# Side-chain requirements of a nanobody against an LprI domain protein

The target was a lysozyme inhibitor LprI N-terminal domain-containing protein from Eikenella, possibly represented here by a single domain. The site was largely helical, with aromatic and methionine side chains lying among charged and polar ones. All structures and changes in binding were computational predictions, and none was confirmed by measurement.

Target sequence: MNRLAMILALLPLAATAQPTAQQCQQINRDSIEVMTYLFACTDNDTFALSQAAEQQADKLMQLSKPCFNRDQEAWWQENGAQVEAERARYDTGADADTSAVCRQRRTHIQRILRRYR

Starting nanobody (VHH, 116 residues): QVQLQESGGGLVQPGGSLRLSCAASGDISNFVLVGWYRQSPGKQRELVATISLDGSTSHVYSVKGRFTISRENAKNAWYLQMNSLKPEDTGVYYCHAFSFDSGVSWGQGTQVTVSS

In silico complex, binder last:
């Protein structure tokens, strides 16, 4: 009598459903880093992500949607400082340009995205 | 898919002003970041100014104090007020945006030429 197979077949879709509040903490941190890179850097092929990383970014964005949309005001209260800090990373000062920042960040962003294989 | 359309580019003399507008085809109230990018002749594209959904702004150093980004969610639009224009500001200006629903979106560009 194989009751284990019935239990495994019923493993809940809830385990694959929407992220929990705790899971959203890392998803939000990662999506803010990735989204600010995409926003600032991916105007052309020079700083484009690899095809694999683009698929991982799509997965991250799908996970991020419920984390953001559940309560957008709370999301801003919890995450707005990181949005500003990451945006400021691409804000060129007198001695920097956006291309140099984009070049330095690309590998880091692709490493973050490997979490979302 | 959101469509973005720039307007307000043109030819101006040094010291002059232009106001660029970006009109979105849909609701922008959940656009986390919107902004302007430019490509000058012989250079790579550069980010010029951004404004987040909470109203925080940033500007690249070369335009600070001269350019001001603003956003009107009710009109599905954002703007770049460009004052004290210099020949170095010549280029194609693109609006762009990010939302979790649409990802990154780009406009087609509007030409700004600062020449005597």
């Amino acid at each position: 009598m194989n009751r284990l197979a019935m239990i495994l077949a019923l493993l809940p879709l809830a385990a694959t459903a929407q992220p929990t509040a705790q899971q959203c903490q890392q998803i939000n941190r990662d999506s803010i880093e990735v989204m600010t890179y995409l926003f600032a850097c991916t105007d052309n092929d020079t700083f484009a992500l690899s095809q694999a990383a683009e698929q991982q970014a799509d997965k991250l964005m799908q996970l991020s949607k419920p984390c953001f949309n559940r309560d957008q005001e709370a999301w801003w209260q919890e995450n707005g400082a990181q949005v500003e800090a990451e945006r400021a990373r691409y804000d060129t000062g007198a001695d920097a340009d956006t291309s140099a920042v984009c070049r330095q960040r690309r590998t880091h962003i692709q490493r973050i995205l490997r979490r979302y294989r | 898919q959101v469509q973005l359309q720039e307007s307000g580019g043109g030819l101006v003399q040094p010291g002059g002003s232009l106001r660029l507008s970006c009109a979105a085809s849909g609701d922008i109230s959940n656009f986390v970041l919107v902004g302007w990018y430019r490509q000058s002749p012989g250079k790579q594209r550069e980010l010029v100014a951004t404004i987040s959904l909470d109203g925080s702004t940033s500007h690249v150093y070369s335009v600070k104090g001269r350019f001001t980004i603003s956003r009107e969610n009710a009109k599905n639009a954002w703007y770049l007020q460009m004052n004290s224009l210099k020949p170095e500001d010549t280029g194609v200006y693109y609006c762009h945006a990010f939302s979790f629903d649409s990802g990154v979106s780009w406009g087609q560009g509007t030409q700004v030429t600062v020449s005597s």

Numbering runs sequentially along each chain and follows no antibody scheme. Target residues are identified as such, and all others belong to the binder. Each trial was made on, and compared with, the best design so far, initially the starting nanobody.

## Trial 1: H96Y/D101E

In CDR3, H96 lay against target F39 and hydrogen-bonded to its backbone, while D101 grazed target K65 and N69. With H96Y/D101E in place, the binder plausibly bound worse in the model, and both substitutions were discarded. E101 hydrogen-bonded to target N69, but Y96 met F39 without the backbone bond, and F100, V104 and W106 lost contacts. Neither substitution could be blamed alone.

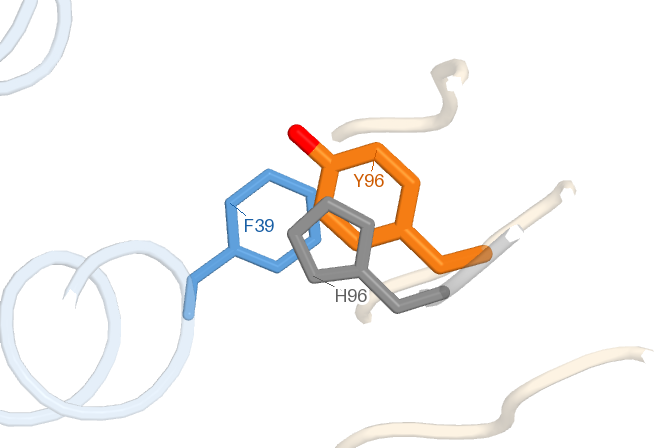
Close-up of H96Y with target F39, showing the old side chain in gray, the new one in orange and target residues in blue. Here and below, any dashes link polar atoms that lie close in one sampled model; some don't hold up in repeat predictions, and the text doesn't count them.

## Trial 2: L33F

L33, in CDR1, also rested on target F39. With L33F, the binder was predicted to bind less tightly, so leucine stayed. The ring reached target T36, V83 and R87 as well, but V104 left target L38. The added bulk may have disturbed the fit elsewhere.

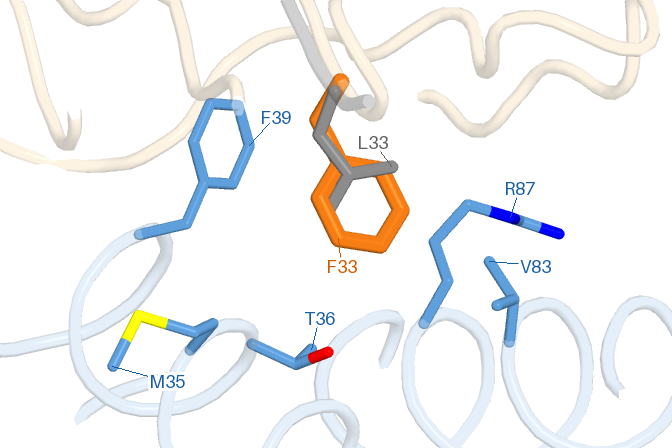
Close-up of L33F with target M35, T36, F39, V83 and R87.

## Trial 3: D101L

D101L replaced the aspartate that skirted target K65 and N69. As a result, predicted affinity decreased sharply, and the substitution was dropped. L101 lay against both residues and bonded to K65 through its backbone, but V32 lost target M35, F98 exchanged target M61 for F39, and T50 lost its hydrogen bond to target R87. An acidic residue may suit this polar edge better than a hydrophobic one.

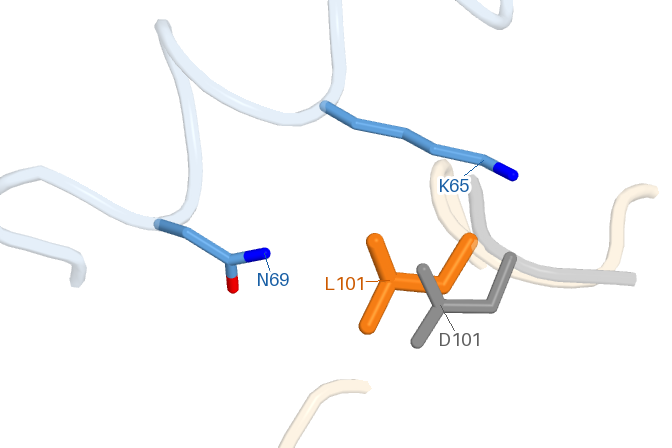
Close-up of D101L with target K65 and N69.

## Trial 4: H96W

H96W enlarged the residue that engaged both the side chain and backbone of target F39. For this variant, computed affinity declined steeply, and histidine was retained. No reliable binding arrangement emerged, so the contacts could not be read. The indole may have been too large for the space.

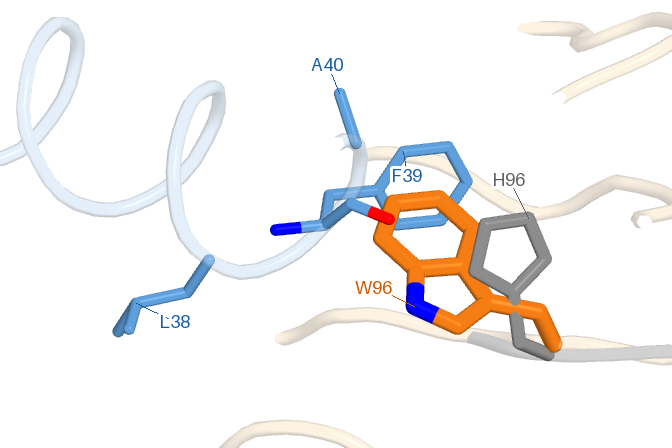
Close-up of H96W with target L38, F39 and A40, the variant laid onto the earlier design's pose.

## Trial 5: L53V

L53, in CDR2, leaned on target W76. Where L53V was made, modelled affinity slipped, and the change was not kept. Valine still met W76, while L33 gained target V83 and T50 settled against target R87. These contacts did not explain the decline.

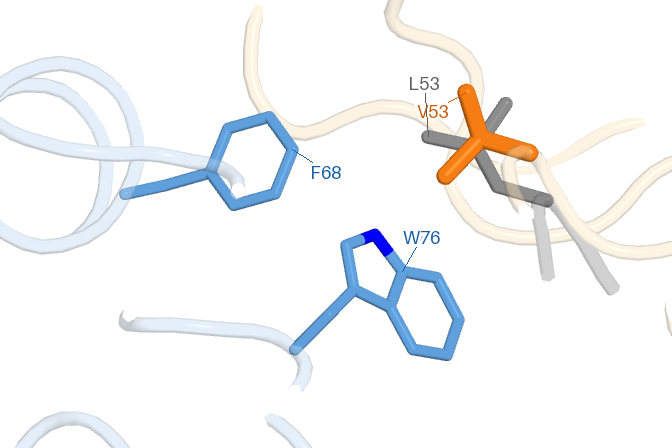
Close-up of L53V with target F68 and W76.

## Trial 6: S56K/H96F

The backbone of S56, in CDR2, hydrogen-bonded to target R87, and H96 bonded to target F39. With S56K/H96F in place, the model suggested far worse binding, and the pair was rejected. K56 found no stable partner, F96 touched F39 without a hydrogen bond, and V32 and F100 both lost target M35. A positive charge near the arginine and the missing histidine bond could each have contributed.

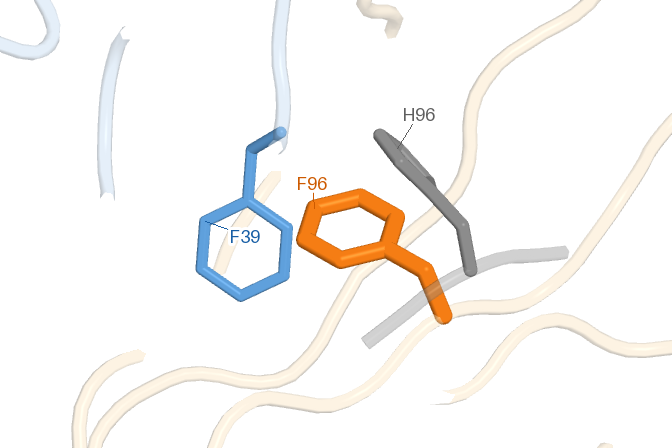
Close-up of H96F with target F39.

## Trial 7: L53I/H96Y

L53I/H96Y altered the residues lying against target W76 and F39, respectively. The binder appeared to bind less tightly in the prediction, and neither change was kept. I53 added target F68, but V32 lost target M35 and tyrosine again lacked the bond to the F39 backbone. That recurring loss suggested that a ring alone was insufficient at position 96.

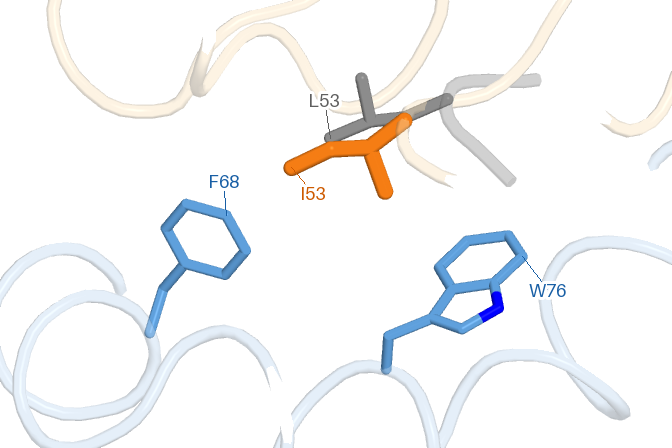
Close-up of L53I with target F68 and W76.

## Trial 8: S56A/F100M

S56 bonded to target R87, while F100 in CDR3 nestled among target S31, M35, M61, S64, K65, F68 and W75. As a result of S56A/F100M, predicted affinity decreased, and the starting design stood. A56 only brushed target E84, and M100 kept just F68 and W75. Flexible methionine probably filled this hollow less well than a flat ring, although its effect was not isolated.

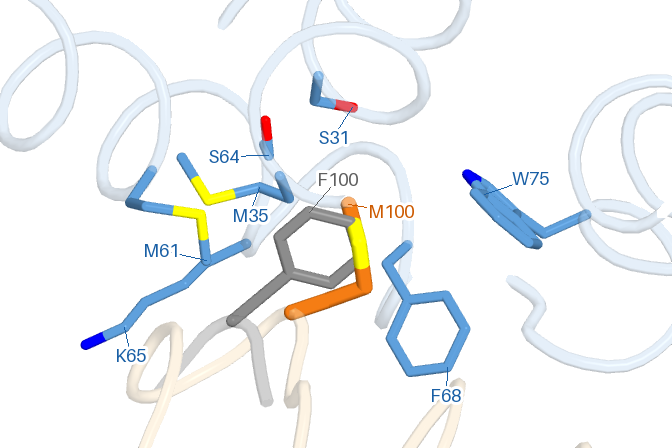
Close-up of F100M with target S31, M35, M61, S64, K65, F68 and W75.

## Trial 9: V34M

V34, in CDR1, had only marginal contact with target F39. For the V34M variant, computed affinity improved, making it the best design so far. Methionine was equally peripheral, but L53 now reached target F68. The benefit may have been indirect, arising from altered packing within the nanobody.

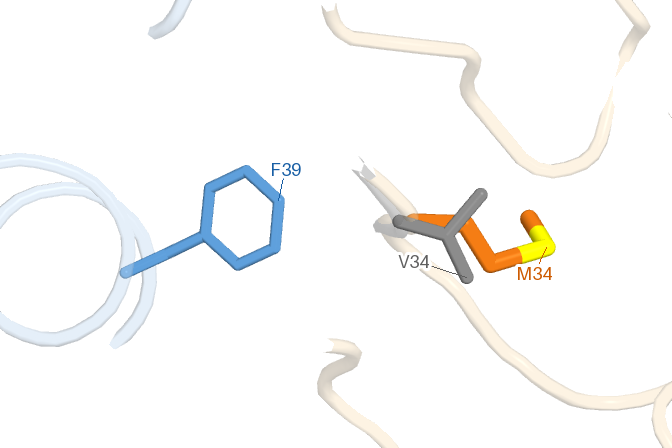
Close-up of V34M with target F39.

## Trial 10: L33F

L33, still against target F39, was again replaced by phenylalanine, now alongside M34. Where this substitution was made, modelled affinity fell markedly, and it was discarded. F33 added target V83, but T50 and S56 both lost their hydrogen bonds to target R87. The ring may have crowded the arginine away from CDR2.

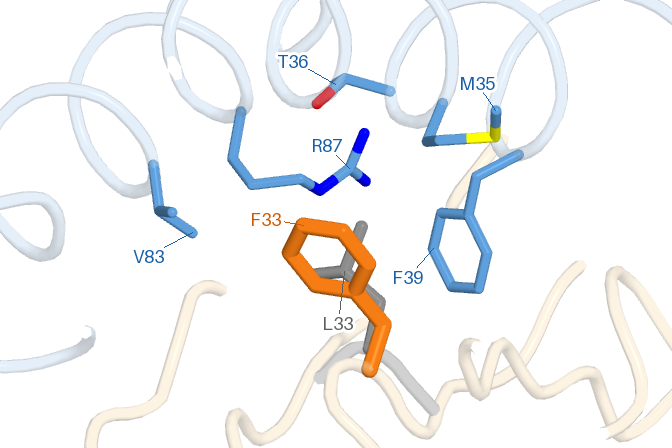
Close-up of L33F with target M35, T36, F39, V83 and R87.

## Trial 11: L33E/F98V

L33 touched target F39, and F98 in CDR3 covered target M35 and M61. With L33E/F98V in place, the binder plausibly bound far worse in the model, and neither change was retained. The complex could not be placed with confidence. Adding charge beside an aromatic ring and shrinking a hydrophobic side chain were both possible causes.

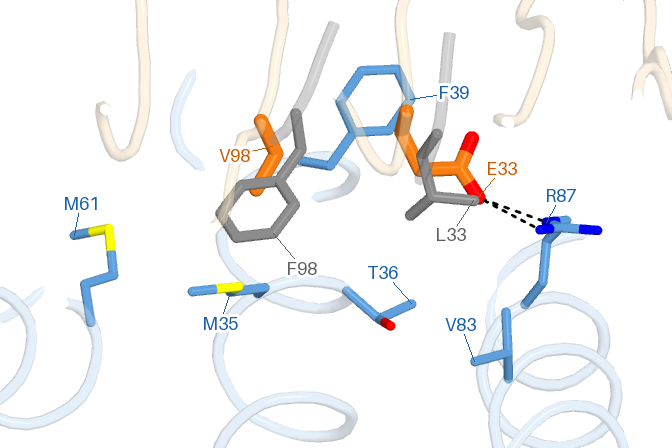
Close-up of L33E/F98V with target M35, T36, F39, M61, V83 and R87.

## Trial 12: L33Y

L33Y put a hydroxyl-bearing ring in place of the leucine against target F39. The binder was predicted to bind less tightly, so leucine remained. Y33 hydrogen-bonded to target T36 and the backbone of target V83, and S52 bonded to target R87. However, T50 and S56 lost their bonds to that arginine, and V32 lost target F68. As with phenylalanine, a larger residue seemed to gain contacts at its neighbours' expense.

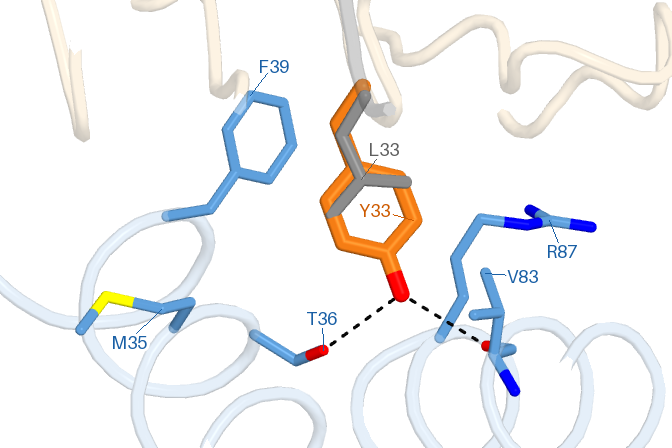
Close-up of L33Y with target M35, T36, F39, V83 and R87.

## Trial 13: L33R/H96W

L33 and H96 both lay against target F39. As a result of L33R/H96W, predicted affinity decreased greatly, and the V34M design stood. No dependable pose was obtained. Because H96W alone had behaved similarly, little could be inferred about the arginine.

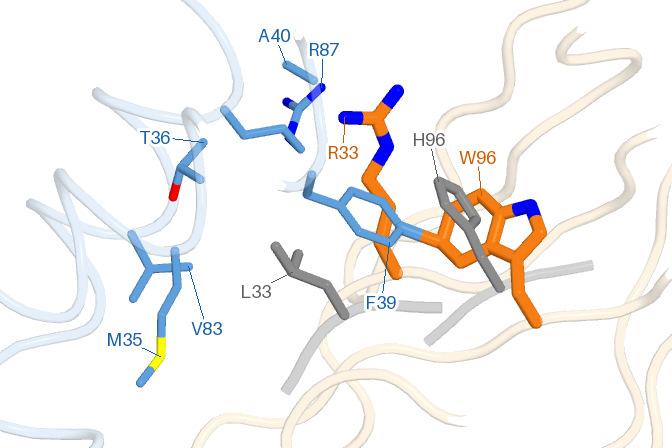
Close-up of L33R/H96W with target M35, T36, F39, A40, V83 and R87.

## Trial 14: D54W

D54, in CDR2, rested on target W76 near the like charge of target E84. For the D54W variant, computed affinity declined, and aspartate was kept. Tryptophan maintained the W76 contact and S56 gained a hydrogen bond to target R87, but L53 lost target F68. Any relief of repulsion was perhaps outweighed by the ring's bulk.

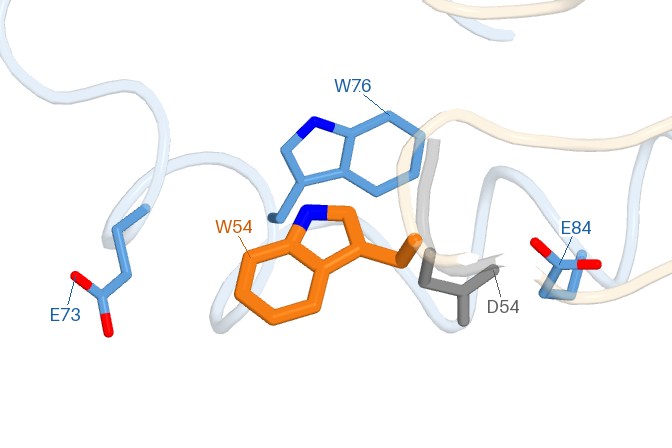
Close-up of D54W with target E73, W76 and E84.

## Trial 15: G35S

G35, in CDR1, scarcely reached target F39. Where G35S was made, modelled affinity climbed, and V34M/G35S became the best design so far. Serine met F39 directly, L33 gained target M35 and R87, and D54 no longer sat close to target E84, although S56 lost its backbone bond to R87. A small side chain probably filled a gap beside the phenyl ring.

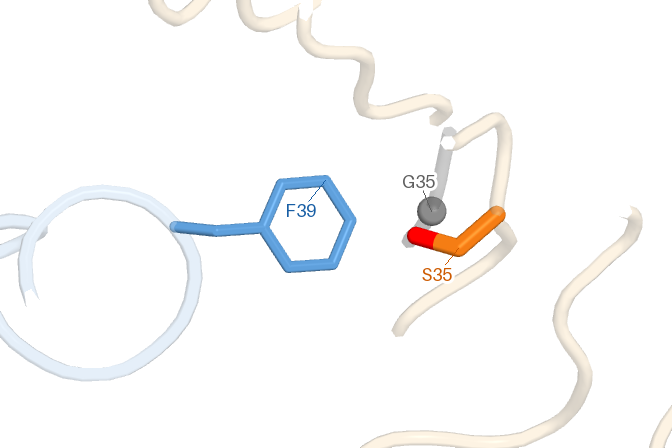
Close-up of G35S with target F39.

## Trial 16: V32F/D54S

V32, in CDR1, contacted target M35 and F68, while D54 now both touched and hydrogen-bonded to target W76. With V32F/D54S in place, the model suggested much worse binding, and the pair was set aside. F32 instead met target I32, W75, W76 and V83, and S54 touched W76 without the bond. H96 lost its bond to target F39, and F100 lost target M61. The larger residue at 32 may have displaced CDR3, but the substitutions were not separated.

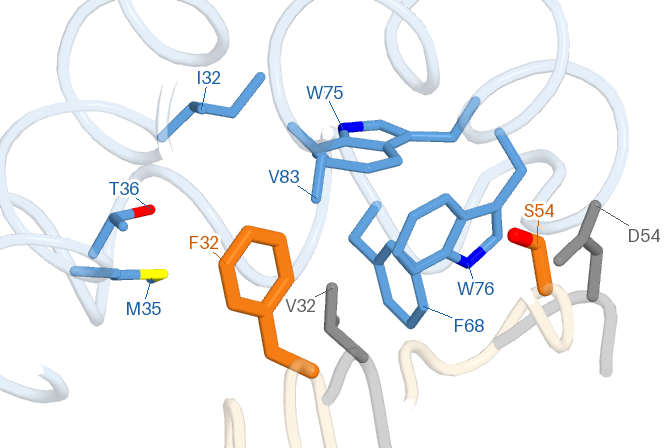
Close-up of V32F/D54S with target I32, M35, T36, F68, W75, W76 and V83.

## Trial 17: L53R

L53 now spanned target F68 and W76. With L53R, the binder appeared to bind far less tightly in the prediction, and the substitution was rejected. Arginine kept only W76 and the nanobody shifted, with V32 and L33 leaving target M35 and D54 approaching target E84 again. A long, charged side chain seemed ill suited to this aromatic patch.

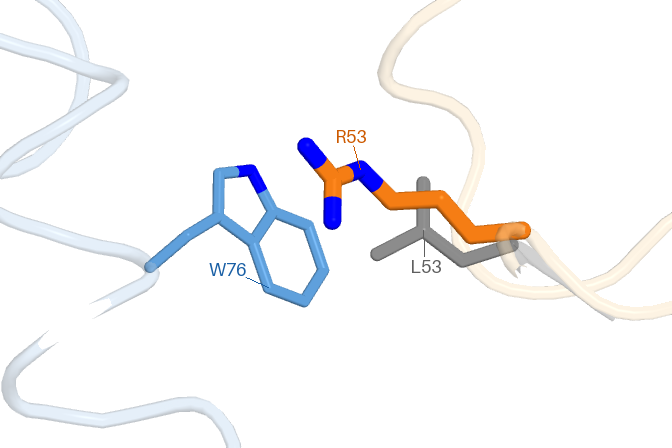
Close-up of L53R with target W76, the old binder laid onto the new pose.

## Trial 18: S35E/F100P

S35 touched target F39, and F100 sat among target M35, M61, S64, F68 and W75. As a result of S35E/F100P, predicted affinity decreased substantially, and both were dropped. The binder moved, with E35 forming a salt bridge to target R87 and the P100 backbone bonding to target S31 and S64. P100 lacked the methionine contacts, however, and L33 lost target M35 and F39. The new polar bonds apparently could not replace the lost hydrophobic packing.

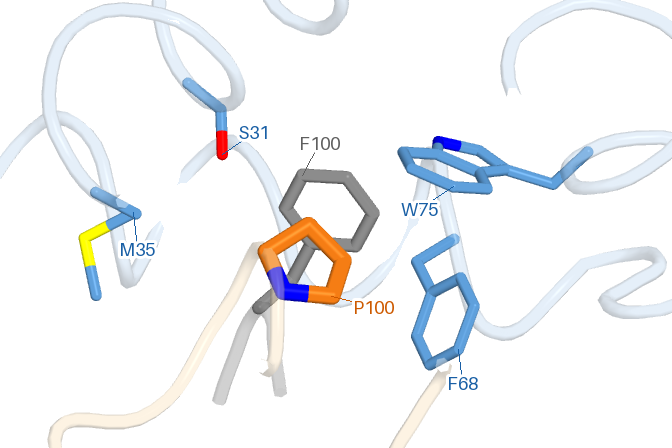
Close-up of F100P with target S31, M35, F68 and W75, the old binder laid onto the new pose.

## Trial 19: L53G/S58H

In CDR2, L53 lay against target F68 and W76, and S58 hydrogen-bonded to target R87. For the L53G/S58H variant, computed affinity improved, and both substitutions were carried forward. H58 rested on target R87 and D91 and hydrogen-bonded to the latter. G53 hardly reached target W76, but V32 gained that contact, while L33 lost target M35 and R87. Histidine may have bridged the charged pair while glycine made room, though neither was tested alone.

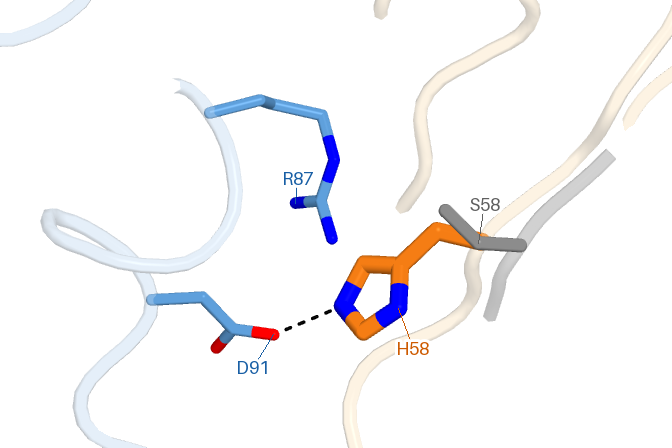
Close-up of S58H with target R87 and D91.

## The final design and what the predictions favor

The best design overall was V34M/G35S/L53G/S58H. It was predicted to bind far better than the starting nanobody, and its interface was modelled with confidence.

Final sequence: QVQLQESGGGLVQPGGSLRLSCAASGDISNFVLMSWYRQSPGKQRELVATISGDGSTHHVYSVKGRFTISRENAKNAWYLQMNSLKPEDTGVYYCHAFSFDSGVSWGQGTQVTVSS

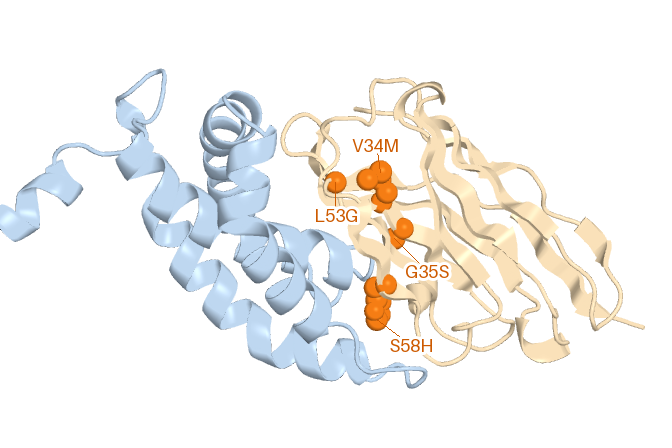
The whole final complex, with the target in pale blue, the binder in pale orange and side chains that differ from the start as orange spheres.

The predictions favored a hydrophobic centre, with F100 filling the hollow lined by target M35, M61, F68 and W75, flanked by F98 and the compact V32. Around target F39, they favored leucine at 33, a small serine at 35 and histidine at 96, which supplied both a ring and a backbone hydrogen bond. Methionine at 34 seemed to help indirectly. At the polar rim, R45 paired with target D43, D54 lay against target W76, and H58, introduced together with G53, engaged target R87 and D91.

The predictions disfavored larger rings at 33, 54 and 96, arginine or valine at 53 and leucine at 101, as well as paired changes that removed F98 or F100. Above all, they favored additions that preserved the packing around target M35 and F39, since extra contacts at one position often came with losses elsewhere.